Sequence changes in a minibinder against a bacterial SinR family protein

The target is a bacterial SinR family protein: MNTFLISYDLSNPGQRYGDLSKKIKSYTKWAKLMESCWCICTDDSAKVVRDNLESVIDANDSIFVGKLSGEAAWYGITKNVTDWLHKNL

The starting minibinder is: SIIDRIRGDLSWAAEELARLARVRENIPMSRAENAEFDALRAEHARLSARFEALVRRGASRAELQALLEQVNTFARRLFRFEFKYEDDFNLLRQ

This is the structural model for those sequences.
């Protein structure tokens, strides 16, 4: 199981933001790092993850999915998310 | 259309606010969380009233665009609240 970073930019975050959040939370393990930045754990490829999430965004939106190598550093993230990252990176 | 986008977002937000009120029955909000939740409900009501007024008088695209920007700001505030209140609870349960 690999850990992926998901980042997006939604033009209108209302309903589509809710739909996107629901899709991301459907993965077995997930954590929200920032307003538009998440991590997930899955056996799926980055391409499969991108395709799954792309289904709920529109042509004006952007999304990036990248596999993490395990090395990361952060600041200003909550304790609960920090604990999740220590377990799952 | 811009009207359809605003209507959809405001309707979705009404459903989310109602859902959070039901979640509160089982996951108590702190004093600070209740204050922010009440502020979110008040802002949703304000934006909804403004939207209905603009639609009724056939407001310009510029006026509707300005409202959409306020709706976007409100939606981000609502999502941030959900993350702090509900998603941290769900994260701990993973």
């Amino acid at each position: 199981m690999n850990t992926f970073l998901i980042s997006y930019d939604l033009s209108n975050p209302g309903q589509r933001y809710g739909d996107l959040s629901k899709k991301i939370k459907s993965y077995t393990k997930w954590a929200k790092l920032m307003e538009s930045c998440w991590c997930i754990c899955t056996d799926d490829s980055a391409k499969v993850v991108r395709d799954n999430l792309e289904s709920v965004i529109d042509a004006n939106d952007s999304i990036f999915v990248g596999k993490l190598s395990g090395e990361a550093a952060w600041y200003g993230i909550t304790k609960n998310v920090t604990d999740w990252l220590h377990k799952n990176l | 259309s811009i009207i359809d986008r605003i209507r959809g977002d405001l309707s979705w937000a009404a459903e989310e606010l109602a859902r959070l009120a039901r979640v509160r029955e089982n996951i108590p909000m702190s004093r600070a969380e209740n204050a922010e939740f009440d502020a979110l409900r008040a802002e949703h009501a304000r934006l909804s009233a403004r939207f209905e007024a603009l639609v009724r008088r056939g407001a310009s695209r510029a006026e509707l665009q300005a409202l959409l920007e306020q709706v976007n700001t409100f939606a981000r505030r609502l999502f941030r609240f959900e993350f702090k209140y509900e998603d941290d609870f769900n994260l701990l349960r993973q």

All structures and outcomes here are computed predictions about the binding interface, not measurements.

The first mutant combines G8->Y and F79->R in the binder, and is predicted to reduce affinity. In the starting design, our initial baseline, G8 in helix 1 grazes target Q15, and F79 in helix 3 lies against target Y17 and G18. The mutant cannot be placed reliably on the target. Crowding at position 8 or a charge at the nonpolar position 79 could be responsible, and neither change is kept.

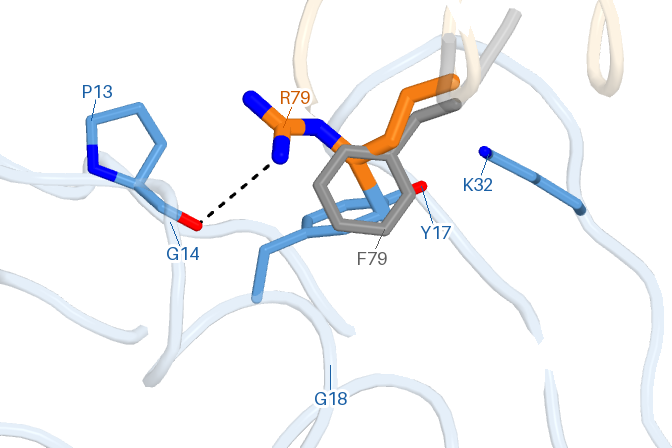
F79->R near target P13, Y17 and G18, with the old side chain in gray, the new one in orange and target residues in blue. Dashes in these pictures mark polar contacts in a single prediction; the description keeps to bonds found in a majority of the models.

With F79->I and L92->S, the binder's predicted hold on the target tightens. I79 keeps the contact with target Y17 and reaches P13 in place of G18, while position 92, in the binder's tail loop, moves from target N80 to K29. The pose shifts, so that binder R76 hydrogen-bonds to the backbone of target S11 and binder D87 loses its salt bridge to target K25. Either smaller side chain might allow this reseating, and both enter the baseline.

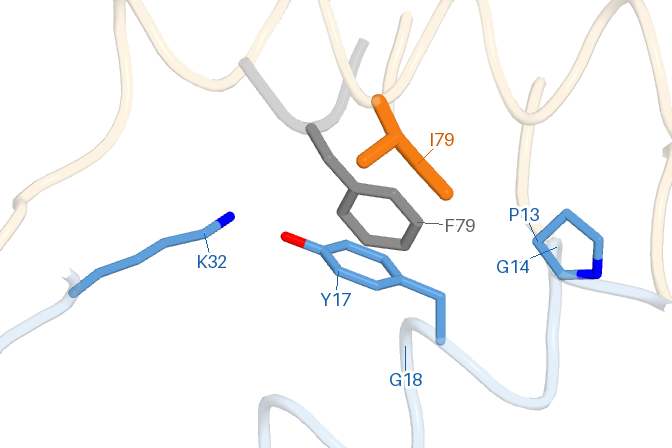
F79->I beside target P13, Y17 and G18.

With W12->L, the modelled association deteriorates sharply. Binder W12, in helix 1, spreads its indole over target G14, Q15 and Y17, whereas the leucine mutant has no dependable placement. Glycine leaves the backbone exposed to a flat ring, and a short, branched side chain probably cannot cover that surface. W12 stays.

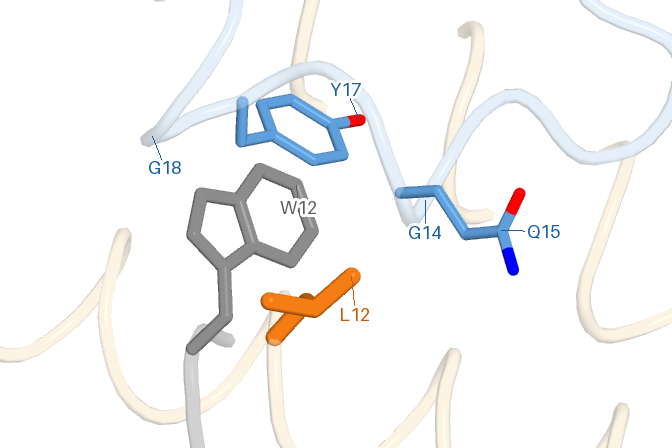
W12->L with target G14, Q15, Y17 and G18.

The mutant carrying G8->T and R76->M is predicted to bind about as tightly as the baseline. T8 makes fuller contact with target Q15. In helix 3, M76 still rests on target P13 but cannot supply arginine's hydrogen bonds to the L10 and S11 backbone. The pose shifts, gains and losses appear to cancel, and the baseline stands.

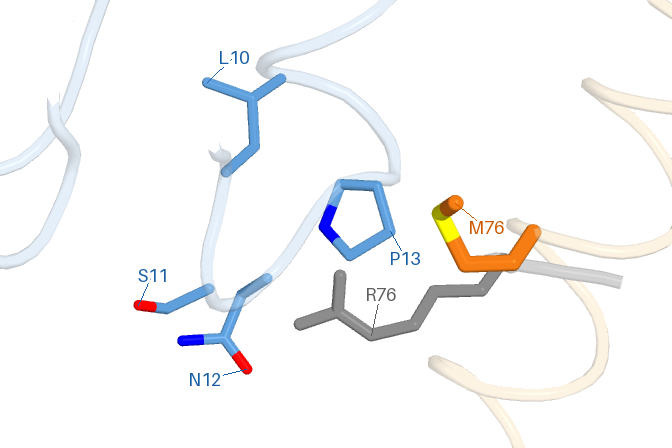
R76->M alongside target L10, S11, N12 and P13.

The computed effect of F83->V on binding is favorable. Binder F83, late in helix 3, contacts target K32, M34 and E35, and valine keeps K32 and M34. The binder resettles, bringing its I79 to target E35 and its D87 to target T78, though its E86 loses a salt bridge to target K32. The benefit may come from this repositioning more than from valine's own contacts. V83 is carried forward.

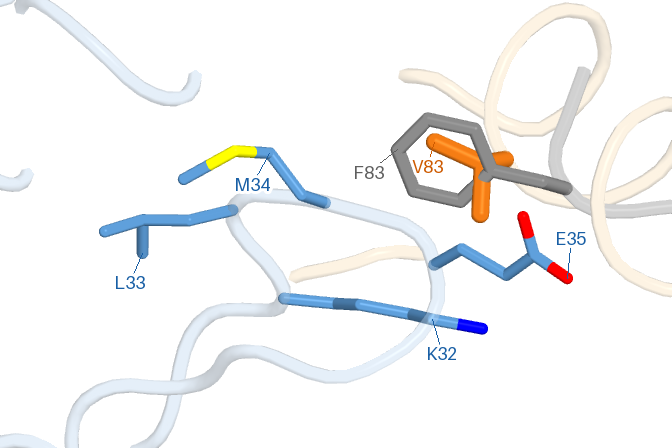
F83->V against target K32, L33, M34 and E35.

W12->Y is classed as strongly affinity-reducing in the prediction. Tryptophan's fit over target G14, Q15 and Y17 gives way to a complex too uncertain to interpret. Aromatic character alone seems insufficient, perhaps because tyrosine offers a smaller face and ends in a polar hydroxyl. The change is dropped.

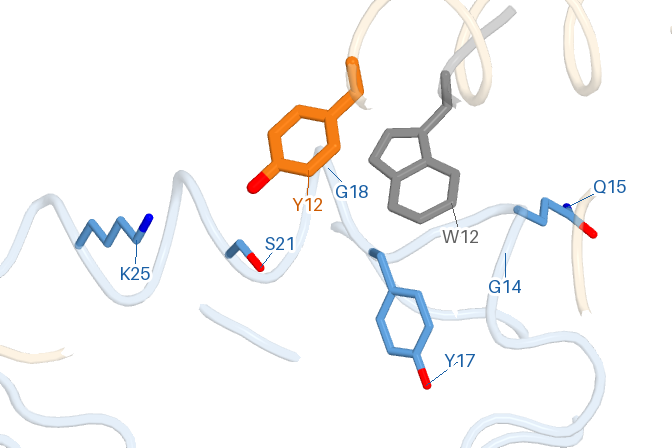
W12->Y near target G14, Q15, Y17, G18, S21 and K25.

With A75->M and L91->T, the predicted hold loosens greatly. In the baseline, A75 in helix 3 sits against target P13, and L91 in the tail nestles among target A31, N80 and W84. No trustworthy arrangement emerges for the mutant. Methionine may crowd the proline, or threonine may be too small and polar for the leucine's site. Neither is retained.

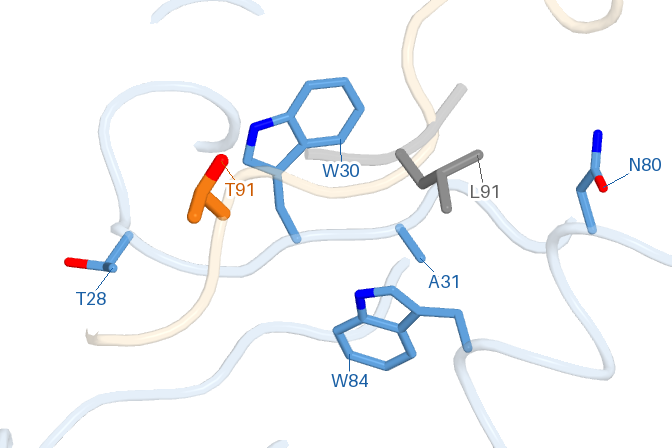
L91->T, with the mutant laid onto the baseline pose, among target A31, N80 and W84.

With R41->L and L91->P, the modelled association worsens markedly. Position 41, in helix 2, has no persistent target contact as either residue, while P91 gives up the leucine's contacts with target A31, N80 and W84. Proline shortens the side chain's reach and constrains the backbone, making it the likelier cause, although an indirect effect of L41 remains possible. The baseline is unchanged.

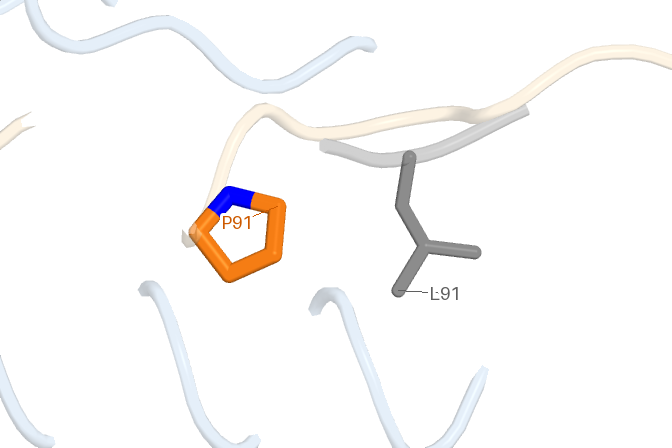
L91->P, with the baseline binder laid onto the new pose and no target residue close enough to draw.

The W12->H mutant is predicted to bind far less tightly than the baseline, and is set aside. As with leucine and tyrosine, no reliable pose replaces the one in which tryptophan covers target G14, Q15 and Y17. Together these mutants suggest that the site depends on the size and shape of the whole indole.

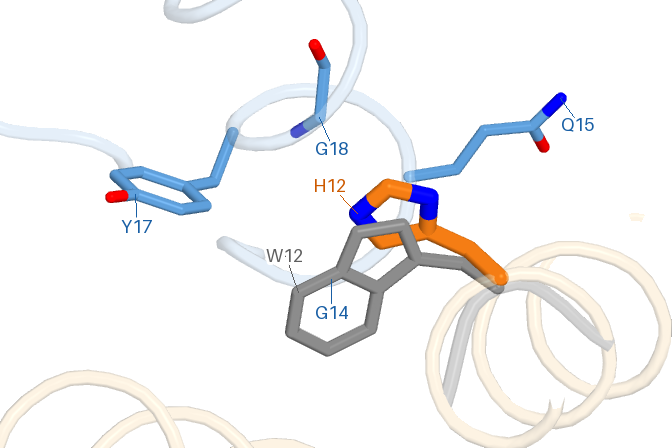
W12->H, with the mutant laid onto the baseline pose, by target G14, Q15, Y17 and G18.

The computed effect of D87->Q is strongly favorable. At the start of the tail, D87 hydrogen-bonds to target T78 and N80, whereas Q87 lies against T78 and makes a backbone hydrogen bond with it. Binder D88 also gains a hydrogen bond to target T78, and binder I79 and V83 reach target P13 and E35, respectively. Removing a charge from the binder's acidic run of E86, D87 and D88 may help this segment settle. Q87 joins the baseline.

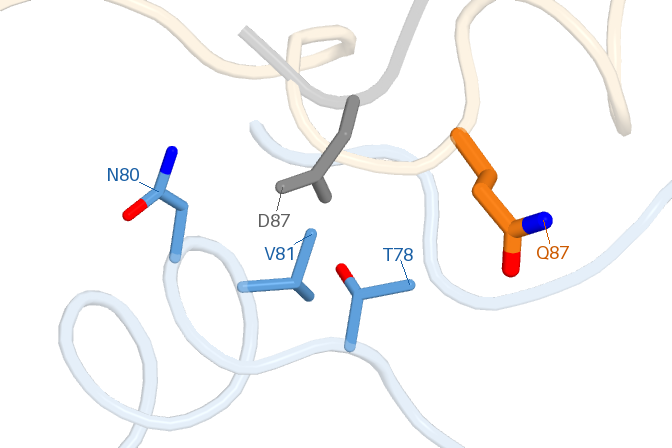
D87->Q next to target T78, N80 and V81.

L68->Q is predicted to be roughly neutral for affinity. L68, in helix 3, has no lasting target contact in the baseline, and glutamine reaches target N12. Elsewhere contacts are traded: binder Q87 gains a hydrogen bond to the backbone of target K32, while binder R76 loses the one to target S11. The exchange seems even, and L68 remains.

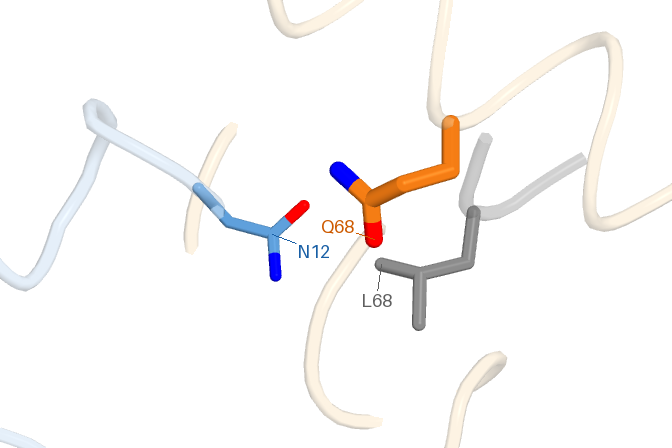
L68->Q beside target N12.

With N72->L and N90->D, the predicted grip becomes much looser. N72, in helix 3, hydrogen-bonds to target N12, which leucine can only brush. In the tail, N90 pairs backbone to backbone with target K32, whereas D90 instead meets target W30 and forms a salt bridge to K25. Binder R5 also loses its salt bridge to target D58. The new ion pair apparently cannot repay these losses, but the two changes cannot be weighed separately. Both asparagines stay.

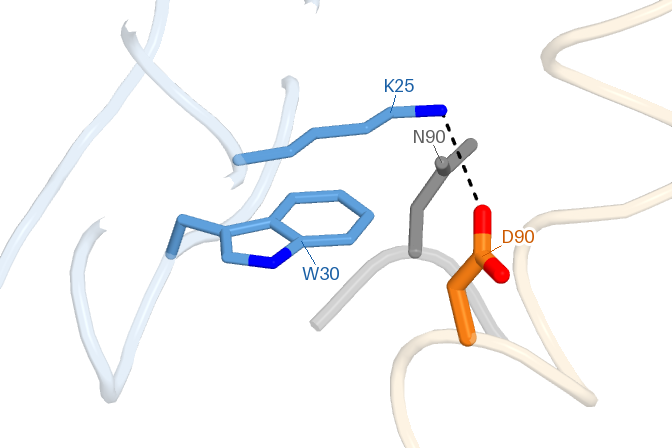
N90->D, with the baseline binder laid onto the new pose, near target K25 and W30.

With L91->K, the modelled association weakens. Lysine does not maintain the leucine's contacts with target A31, N80 and W84, and the pose shifts. This mutant isolates position 91 and suggests that the site favors nonpolar bulk, which also fits the pairs containing threonine and proline. L91 is kept.

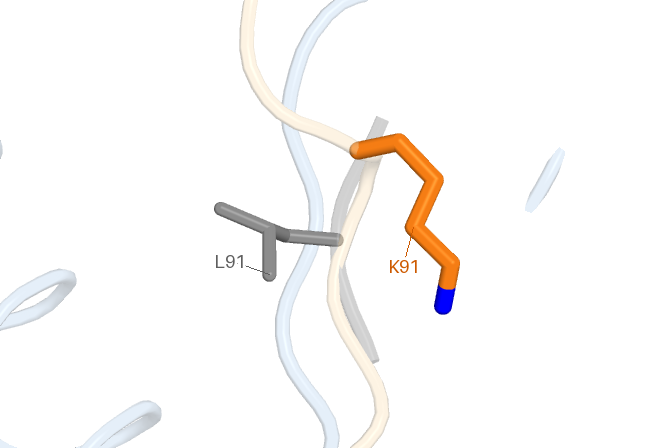
L91->K, with the baseline binder laid onto the new pose and no target residue within drawing range.

The mutant with V83->F and Q87->K is predicted to bind more tightly than the baseline. Where valine touches target K32 and E35, the restored phenylalanine also spans L33 and M34. K87 stays against target T78 without the backbone hydrogen bond, and binder R80 comes against target E35. Valine was preferred when position 87 was aspartate, so either the best size at 83 depends on its surroundings or lysine outweighs a cost of the ring. Both changes are carried forward.

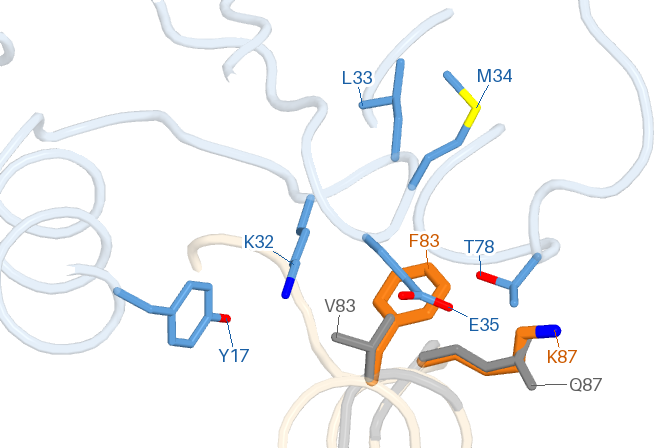
V83->F and Q87->K with target K32, L33, M34, E35 and T78.

The computed effect of K84->R is essentially nil. Binder K84, in helix 3, makes no stable target contact, and arginine only skims target E35. The swap preserves the charge at the rim of the interface, which probably explains the indifference. K84 remains.

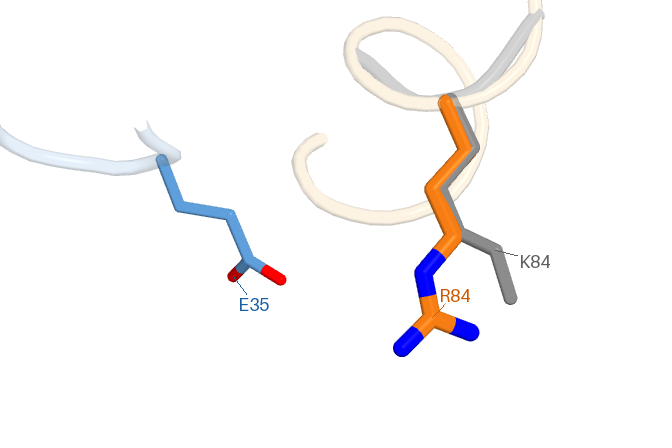
K84->R near target E35.

The pair G8->S and D9->Q is predicted to lower affinity. In helix 1, S8 gains a hydrogen bond to target Q15, and Q9 keeps aspartate's bond to the Q15 backbone while adding one to the backbone of target P13. However, binder R5 loses its salt bridge to target D58, and binder I79 leaves target P13. Those losses may outweigh the new bonds, and neither change is adopted.

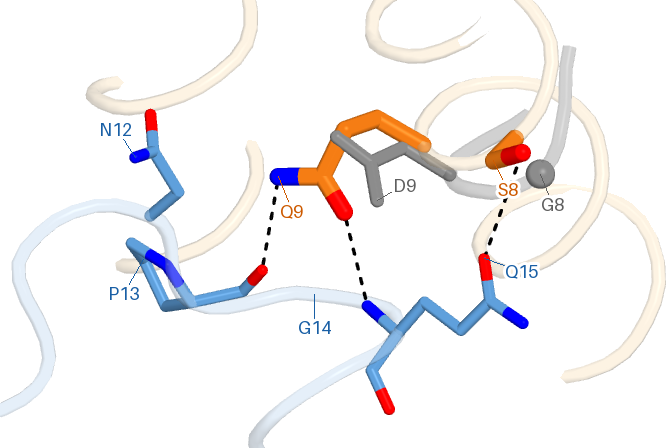
G8->S and D9->Q along target N12, P13, G14 and Q15.

With R76->K, the predicted hold is about the same. Lysine preserves the contact with target P13 and the hydrogen bond to the S11 backbone, but loses the bond to L10. Since methionine was also tolerated, albeit in a pair, a long aliphatic stem over the proline may matter more than the group at its tip. R76 stays.

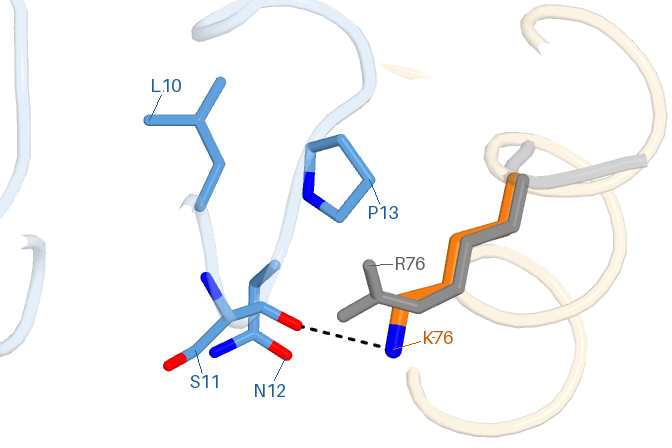
R76->K alongside target L10, S11, N12 and P13.

With E82->D, the modelled association seems to hold. Binder E82, in helix 3, is only just within reach of target Y17, and the shorter aspartate makes no regular contact. Binder I79 also slips off target P13 without evident cost. Position 82 looks peripheral, and the baseline stands.

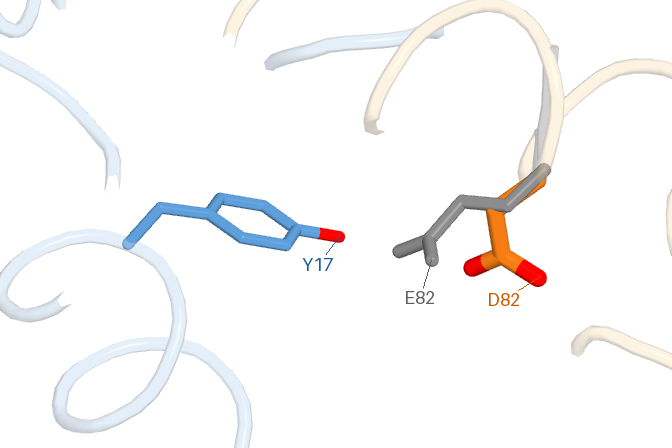
E82->D near target Y17.

The best design overall is the mutant made by V83->F and Q87->K. Its net differences from the start are F79->I, D87->K and L92->S, and it is predicted to bind far better, through a confidently modelled interface.

Its sequence is: SIIDRIRGDLSWAAEELARLARVRENIPMSRAENAEFDALRAEHARLSARFEALVRRGASRAELQALLEQVNTFARRLIRFEFKYEKDFNLSRQ

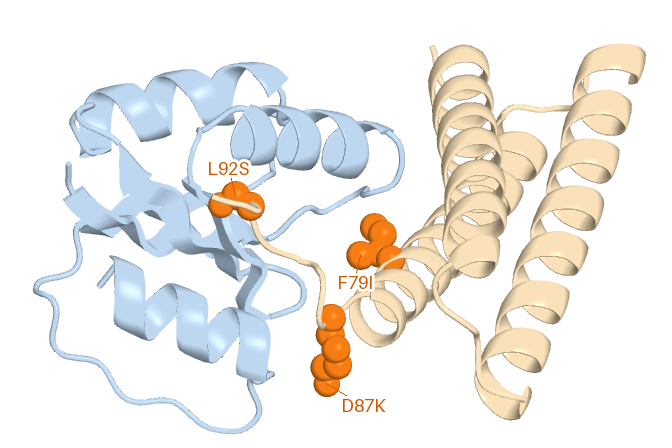
The whole final complex, with the target in pale blue, the binder in pale orange and the side chains that differ from the start as orange spheres.

The predictions favor, most clearly, a tryptophan at binder position 12 lying across target G14, Q15, Y17 and G18, and a leucine at binder position 91 against target A31, N80 and W84. Between these anchors, the best design sets a nonpolar I79 on target P13 and Y17 and F83 over target K32 to E35, although valine can serve at 83 depending on context. A long side chain at binder position 76 covers target P13.

The favored polar contacts join binder R5 to target D58, binder D9 to the backbone of target Q15, binder N72 to target N12, and binder R80 to target E35. In the tail, N90 and S92 pair with the backbone of target K32 and W30, and position 87 does better as glutamine, or as lysine together with F83, than as aspartate. Binder positions 68, 82 and 84 tolerate the changes tried. The predictions argue against smaller side chains at 12, against charged or polar residues or proline at 91, and against adding polar contacts at the expense of those already in place.